# Design review of a minibinder against DinB

The starting design was a helical minibinder of 77 residues, modelled with its first two helices lying against damage-inducible protein DinB from Rhodobacterales. All structures and binding outcomes described here were predictions, with no experimental measurements behind them.

Target sequence (possibly one domain of the protein): MITPDYCRLMARYNAWQNRQIEKALQAVSLEDLKADHGAFFGSILGTLNHLVWADQMWMSRFDRKFEKPEVGVKGSTELFPTLGAWSAERFRMDGVLSRWAAELHAIDLTGSFSFYSGSVGCEVSRPIAPCVIHMFNHQTHHRGQLHAMMTKTGLEAPVTDLFLMPDEE

Starting binder sequence: SKKEAIKQFKKQAQQMLIEFIADESPSGRFDKKYAMEFLKKLKFFVKEFFQQNGISKEEAEKLINSLKKTLKRFMKR

The predicted pose of the binder on its target:
Amino acid sequence: MITPDYCRLMARYNAWQNRQIEKALQAVSLEDLKADHGAFFGSILGTLNHLVWADQMWMSRFDRKFEKPEVGVKGSTELFPTLGAWSAERFRMDGVLSRWAAELHAIDLTGSFSFYSGSVGCEVSRPIAPCVIHMFNHQTHHRGQLHAMMTKTGLEAPVTDLFLMPDEE
Amino acid sequence: SKKEAIKQFKKQAQQMLIEFIADESPSGRFDKKYAMEFLKKLKFFVKEFFQQNGISKEEAEKLINSLKKTLKRFMKR
Repeated sequence: MITPDYCRLMARYNAWQNRQIEKALQAVSLEDLKADHGAFFGSILGTLNHLVWADQMWMSRFDRKFEKPEVGVKGSTELFPTLGAWSAERFRMDGVLSRWAAELHAIDLTGSFSFYSGSVGCEVSRPIAPCVIHMFNHQTHHRGQLHAMMTKTGLEAPVTDLFLMPDEE
Repeated sequence: SKKEAIKQFKKQAQQMLIEFIADESPSGRFDKKYAMEFLKKLKFFVKEFFQQNGISKEEAEKLINSLKKTLKRFMKR
């Protein structure tokens, strides 16, 4: 279904996009970052926070050395109170995902695994590959919402088509 | 108090750096450019906090220098 090379590419693509978004937001006031635009997670900062939380949650399911977030999905929007706090943790998490993807072998993406699901309320068993696909797609989904909020507020939202991403050096 | 908030923020910033180091250490040596990029993120976070709380730039630079020393000590190993 998917390959380790797919995961390595998607982790790198996520990191590149996150850096572009961070650069575009550095001059934006905290008030504007927190303003409720009616998006699914309300605000730019809330959506940025939720995306870090989601990666933390999925990494804790894929590798037991990672601690799961202490808050649930409702608390995810408040994970970091400022852009600076978010920026540091987003950068750290991008590195974690990149290392995880770099260490993957094809066998790691086969079969099922078990994890606790807060939304189901119990341990579940799910195919690994679809969960990895969801982790990456979920990032893209909500980054689309970020792009919309940035454009709506007159910010210069970054152009992040994958073919524009520079080659690794 | 303002004094206590600064103390807790300093602990938070140091903890963030320690967690970054722990994430990157098991795979061998840090890429120096990568570590310095993370330090830039921490500097932004520190300056943001001190600006928002009306705290002197001198206090911000003291914390930034402390973070630089911690990272430098790790990279020596």

On the binder's first helix, M16 rested on target E89, while E19, F20 and D23 gathered around target R92. Binder D23 formed a salt bridge with that arginine, and binder E24 formed one with target R99.

On the second helix, Y34, E37, F38 and K41 surrounded target F91, with K41 also pairing with target E22. Further along, binder F44 and F45 covered target L83 to A85, and binder E48 hydrogen-bonded to target T82 and the backbone of target G84.

## Round 1: E37T and F45H

With E37T and F45H, the binder ranked far lower than the start. E37 had leaned on target F91, and F45 had covered target G84 and A85. The variant could not be placed reliably, so its contacts were unknown. A polar histidine may have suited that small patch poorly, but neither mutation was tried alone.

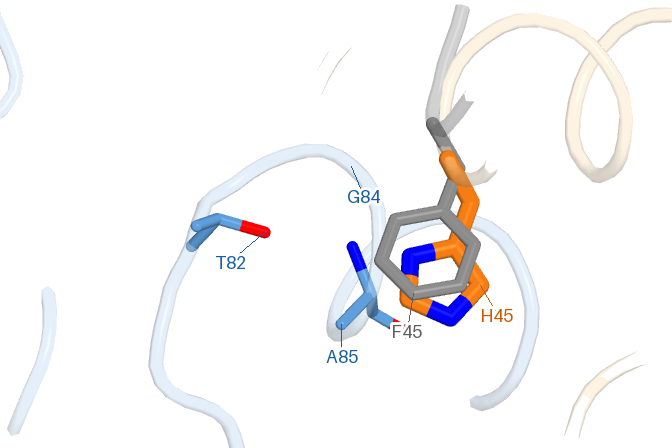
F45H near target T82, G84 and A85, with the old side chain in gray, the new one in orange and the target in blue. The close-ups each come from a single predicted structure, whose polar contacts are dashed; the text follows the consensus of the predictions, so the two can differ.

## Round 2: F38L and Q52N

Pairing F38L with Q52N greatly reduced predicted binding. F38 had touched target A88 and F91, whereas leucine reached only F91, and contacts along the binder's first helix shifted. Position 52 remained marginal: glutamine had grazed target L30 and T82, and asparagine grazed only T82.

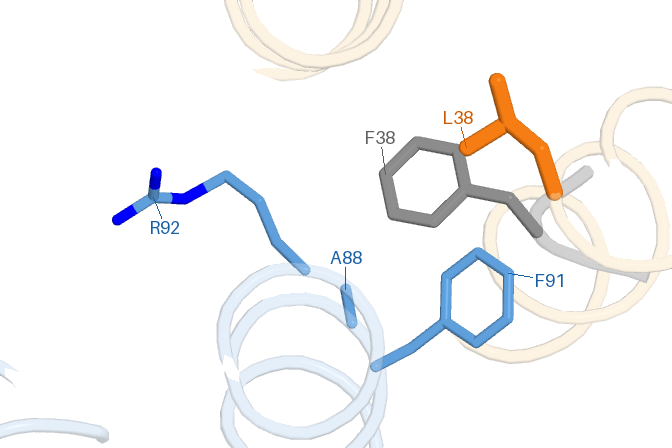
F38L beside target A88, F91 and R92.

## Round 3: Y34N and F38L

Y34N with F38L gave a much poorer predicted binder. Both original rings had packed against target F91, and no dependable bound arrangement emerged without them. The smaller side chains probably left that phenylalanine too little cover.

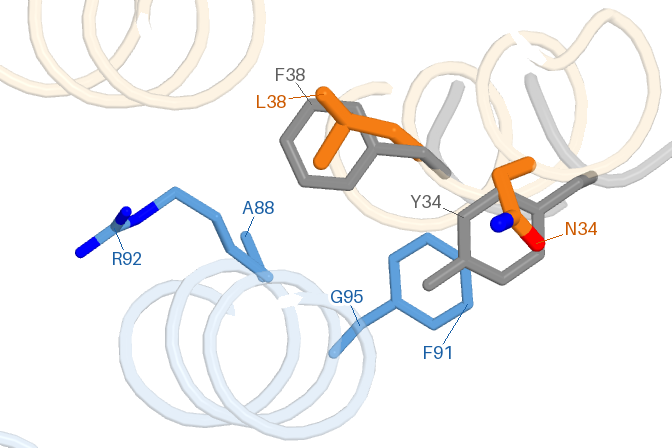
Y34N and F38L with target A88, F91, R92 and G95.

## Round 4: F38L

On its own, F38L was predicted to be strongly deleterious. Leucine again kept target F91 and lost target A88. Binder F20 picked up A88, binder S27 and R29 met target R99, and the first helix lost touch with target E89 and V96. The larger, flat ring seemed to set how the binder was seated, and its loss could have been enough to explain rounds 2 and 3.

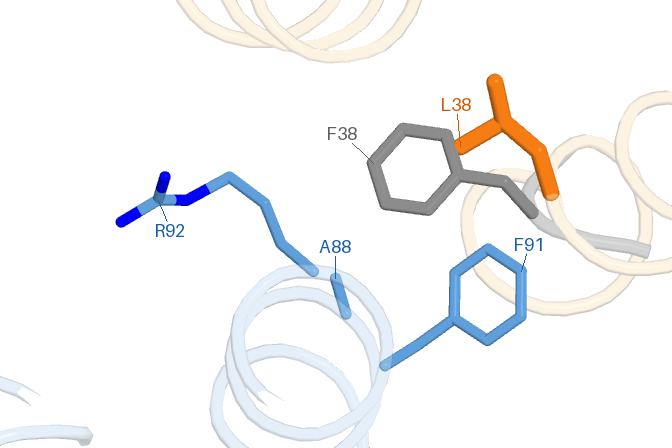
F38L facing target A88, F91 and R92.

## Round 5: D23F and F38L

The combination of D23F and F38L ranked far lower than the working design. D23 had packed against target R92 and V96, with a salt bridge to R92 and a backbone hydrogen bond to target R99. Phenylalanine could not supply the charge, but with no trustworthy placement and F38L also present, its own cost was unclear.

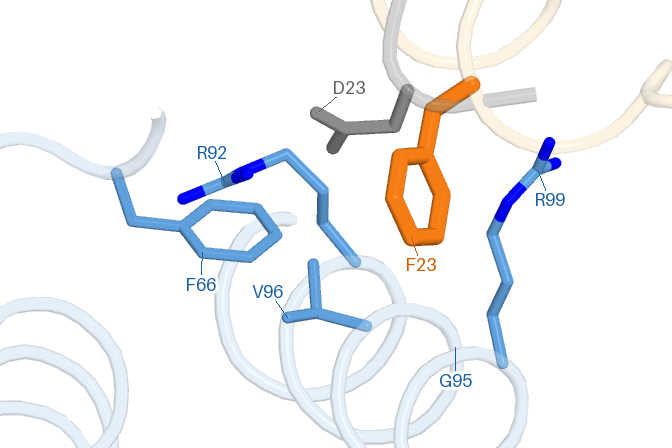
D23F among target F66, R92, G95, V96 and R99.

## Round 6: E37R and K41G

Predicted binding was sharply reduced by E37R and K41G. Both original residues had touched target F91, and K41 had also contacted target A88 and paired with target E22. The variant's position was too uncertain to read contacts from. Glycine removed the lysine's charge and long side chain and may have loosened the helix, though E37R could have contributed.

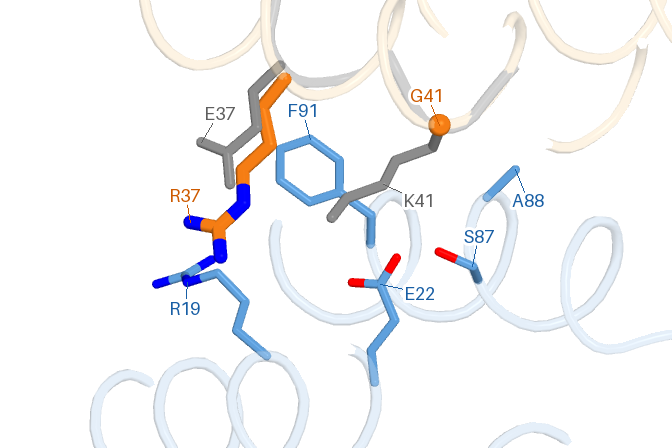
E37R and K41G, laid onto the earlier design's pose, near target R19, E22, A88 and F91.

## Round 7: E37D and F45L

E37D and F45L together made a poorer predicted binder. Aspartate still met target F91, and leucine still covered target G84 and A85. Only the contact between binder D23 and target V96 disappeared, which did little to explain the decline.

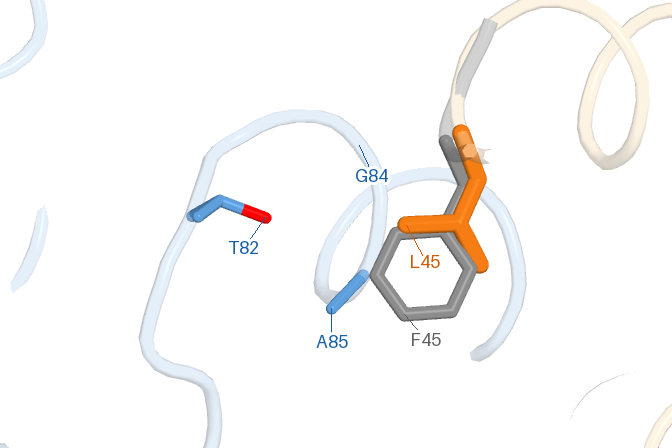
F45L next to target T82, G84 and A85.

## Round 8: Q52L

Q52L was predicted to be roughly neutral. Glutamine had brushed target L30 and T82, and leucine brushed only T82, apparently burying little. Elsewhere, packing of binder M16 on target E89 and of binder D23 on target R92 lapsed without evident cost. The start remained the working design.

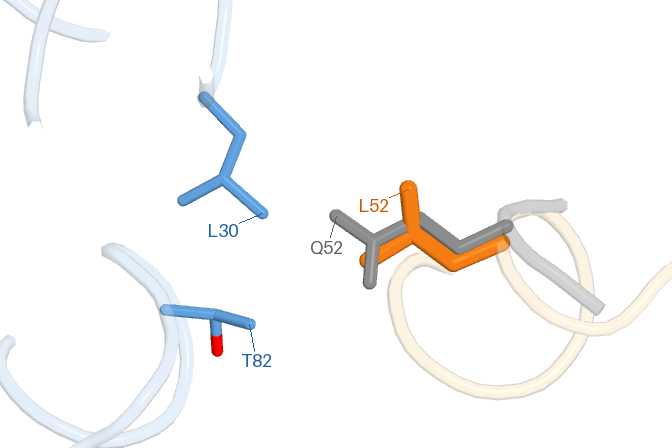
Q52L near target L30 and T82.

## Round 9: E24L

E24L improved predicted binding and was carried forward. Glutamate's salt bridge with target R99 gave way to leucine packing against the same residue. Exposed salt bridges often contribute little, so covering the arginine's nonpolar stem may have been worth more. The gain came despite binder M16 leaving target E89 and binder D23 leaving target V96.

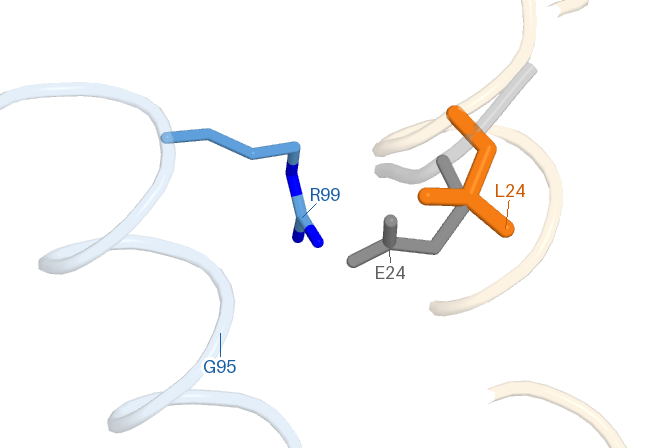
E24L beside target G95 and R99.

## Round 10: E19K and F45Y

Adding E19K and F45Y produced a better predicted binder, which became the working design. E19 had by then formed a salt bridge with target R92, but lay close to the like charge of target E89. Lysine paired with target E67 instead and still packed on R92, despite their shared positive charge. Tyrosine covered target G84 and A85 as phenylalanine had. Either the new charge pairing or the altered ring could have helped.

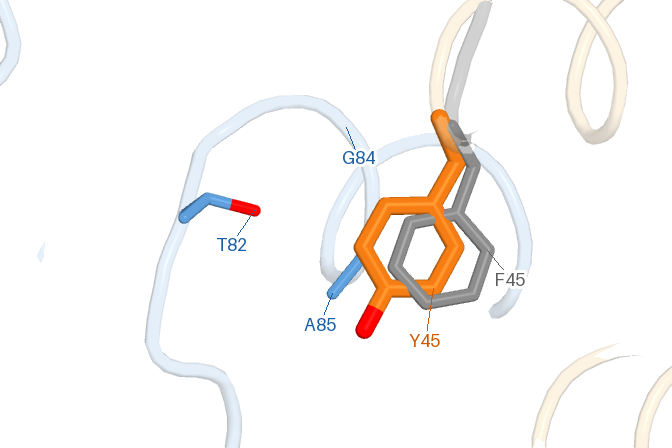
F45Y with target T82, G84 and A85.

## Round 11: R29I and Q52M

The variant with R29I and Q52M ranked higher, and both mutations were kept. In the binder's loop, R29 had made no lasting contact, whereas isoleucine settled on target G95. Methionine turned a glancing touch on target T82 into packing.

Binder L24 also reached G95. Binder D23 regained target V96 and the backbone hydrogen bond to target R99, while losing packing on target R92 and a salt bridge to R99. Binder Y34 lost a hydrogen bond to R99. Added nonpolar contact at both ends of the interface was a plausible cause, though the mutations' shares were not separated.

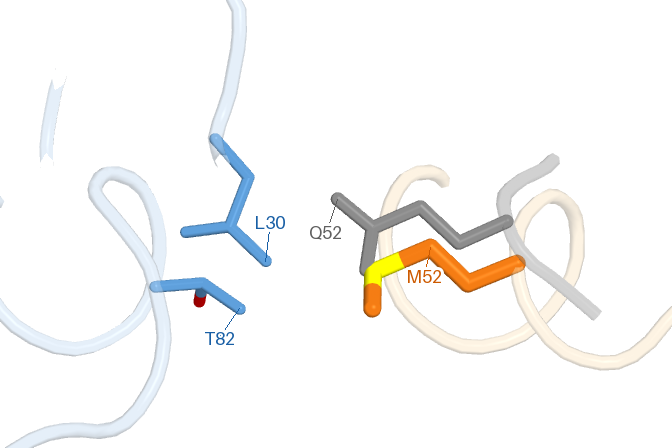
Q52M near target L30 and T82.

## Round 12: S27A and Y34E

S27A with Y34E reduced predicted binding. Serine had rested on target R99, while alanine held no consistent contact. Glutamate kept the tyrosine's contact with target F91 and added a salt bridge to R99, but binder D23 lost target V96 and its backbone hydrogen bond to R99. Binder L24 moved from target G95 to R99.

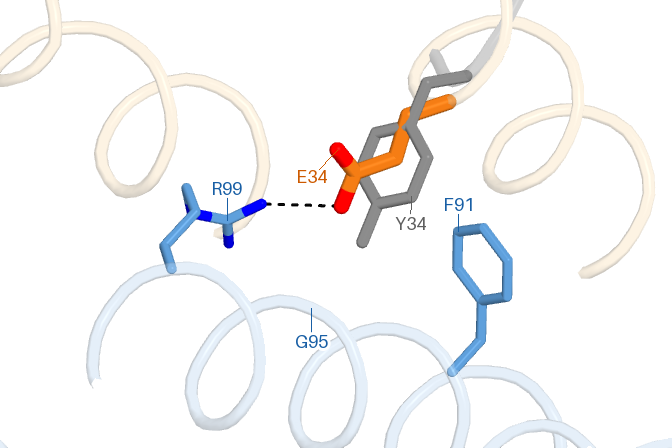
Y34E beside target F91, G95 and R99.

## Round 13: Y34E

Y34E alone was predicted to be deleterious. The salt bridge to target R99 reappeared, binder D23 suffered the same losses, and binder F20 left target F91. Although glutamate still touched F91, it probably covered the ring less well than tyrosine, and it may have drawn R99 away from D23.

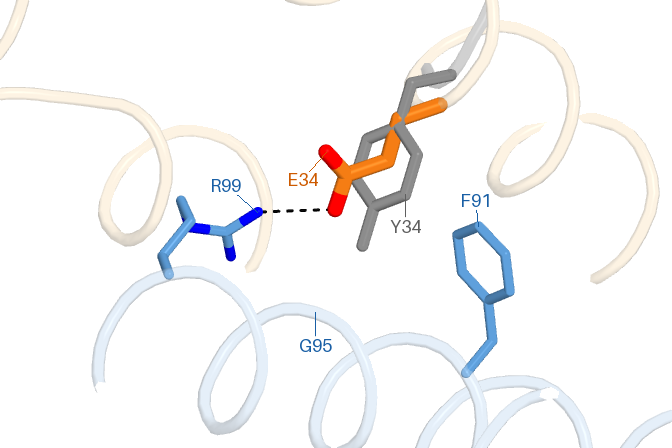
Y34E with target F91, G95 and R99.

## Round 14: S25E and Y34E

Combining S25E with Y34E gave a poorer predicted binder than the working design. Neither residue at binder position 25 engaged the target consistently. E34 again touched target F91 and paired with target R99, with the same losses at binder F20 and D23, so Y34E was the likely cause.

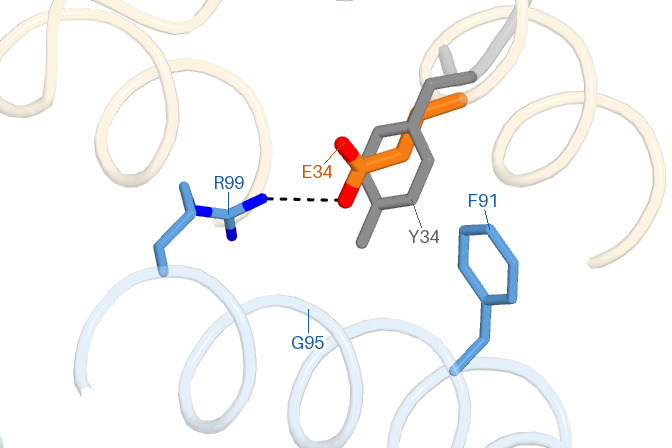
Y34E facing target F91, G95 and R99.

## Round 15: K32R

Predicted binding was essentially unchanged by K32R, which was not kept. The swap preserved the positive charge, and neither side chain made sustained contact with DinB.

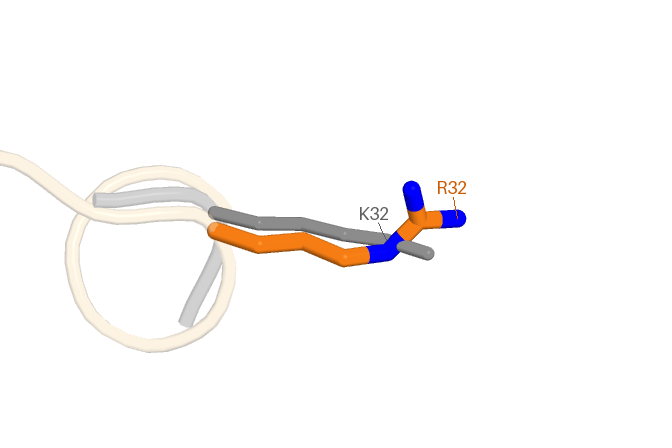
K32R, with no target residue close enough to draw.

## Round 16: L63I

L63I ranked lower than the working design. This position on the binder's third helix had no stable target contact before or after, yet binder S27 lost target R99 and binder I29 lost target G95, while binder L24 gained target V96. Isoleucine branches closer to the backbone and may have disturbed internal packing enough to shift the loop.

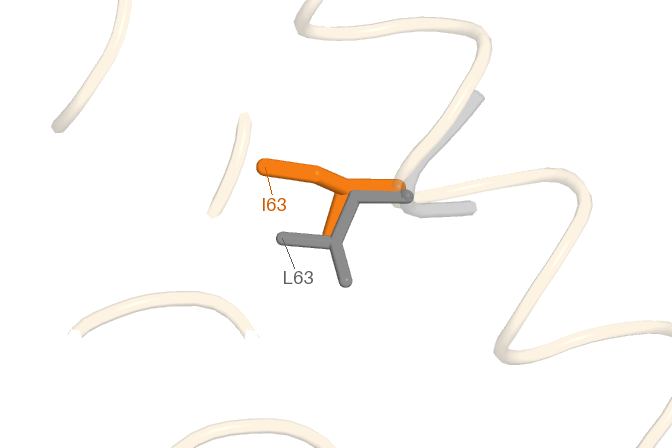
L63I, with no target residue near enough to show.

## Round 17: F20S and L42M

Together, F20S and L42M were predicted to be deleterious. F20 had spanned target F91 and R92, but serine reached only R92. Binder position 42 merely skimmed target A88 in both forms. Binder D23 lost target V96, and binder I29 slid from target G95 to S98 and R99. Loss of the ring seemed the likelier cause, though it was not isolated.

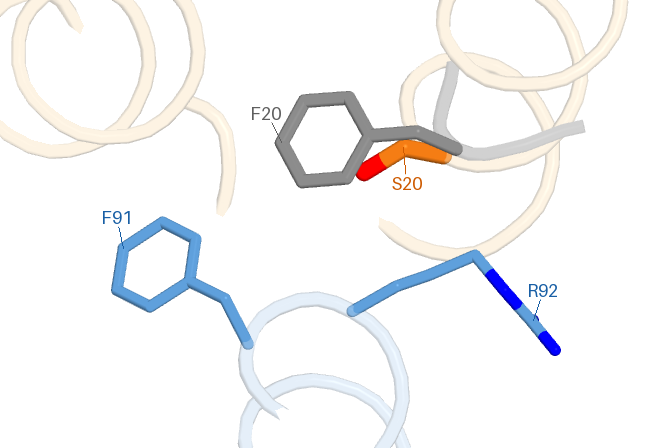
F20S next to target F91 and R92.

## The final design

The best design was the one from round 11, carrying E19K, L24 in place of E24, R29I, F45Y and Q52M. It was a far better predicted binder than the start, with a confidently modelled interface.

Final binder sequence: SKKEAIKQFKKQAQQMLIKFIADLSPSGIFDKKYAMEFLKKLKFYVKEFFQMNGISKEEAEKLINSLKKTLKRFMKR

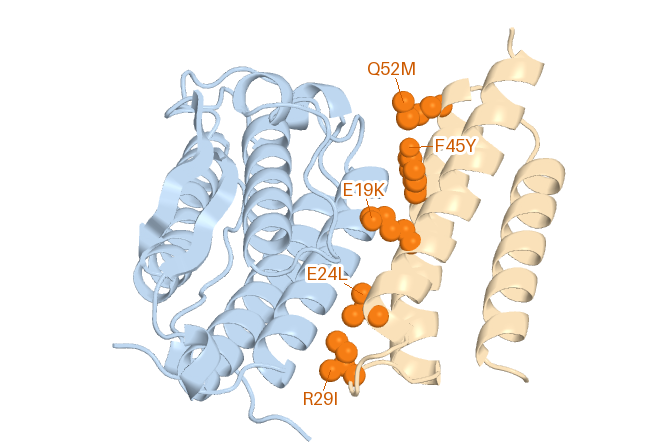
The final complex, with the target in pale blue, the binder in pale orange and side chains that differ from the start as orange spheres.

## What the predictions favored

The predictions favored aromatic cover around target F91. The clearest evidence was for binder F38, which also reached target A88, followed by Y34 and, less directly, F20. The best design retained binder K41 against target E22, binder D23 against target R92 and binder E48 against target T82 and G84, although none of these polar anchors was tested alone.

Near target G95 and R99, leucine was preferred to glutamate at binder position 24. Paired mutations also supported nonpolar side chains at binder positions 29 and 52, a lysine at 19 within reach of target E67, and a tyrosine at 45 over target G84 and A85. Hydrophobicity alone was not enough at 52, where leucine was neutral.

The predictions argued against shrinking the interface rings, against trading binder Y34 for an acid even when a salt bridge resulted, and against treating positions away from the target, such as binder L63, as free to change.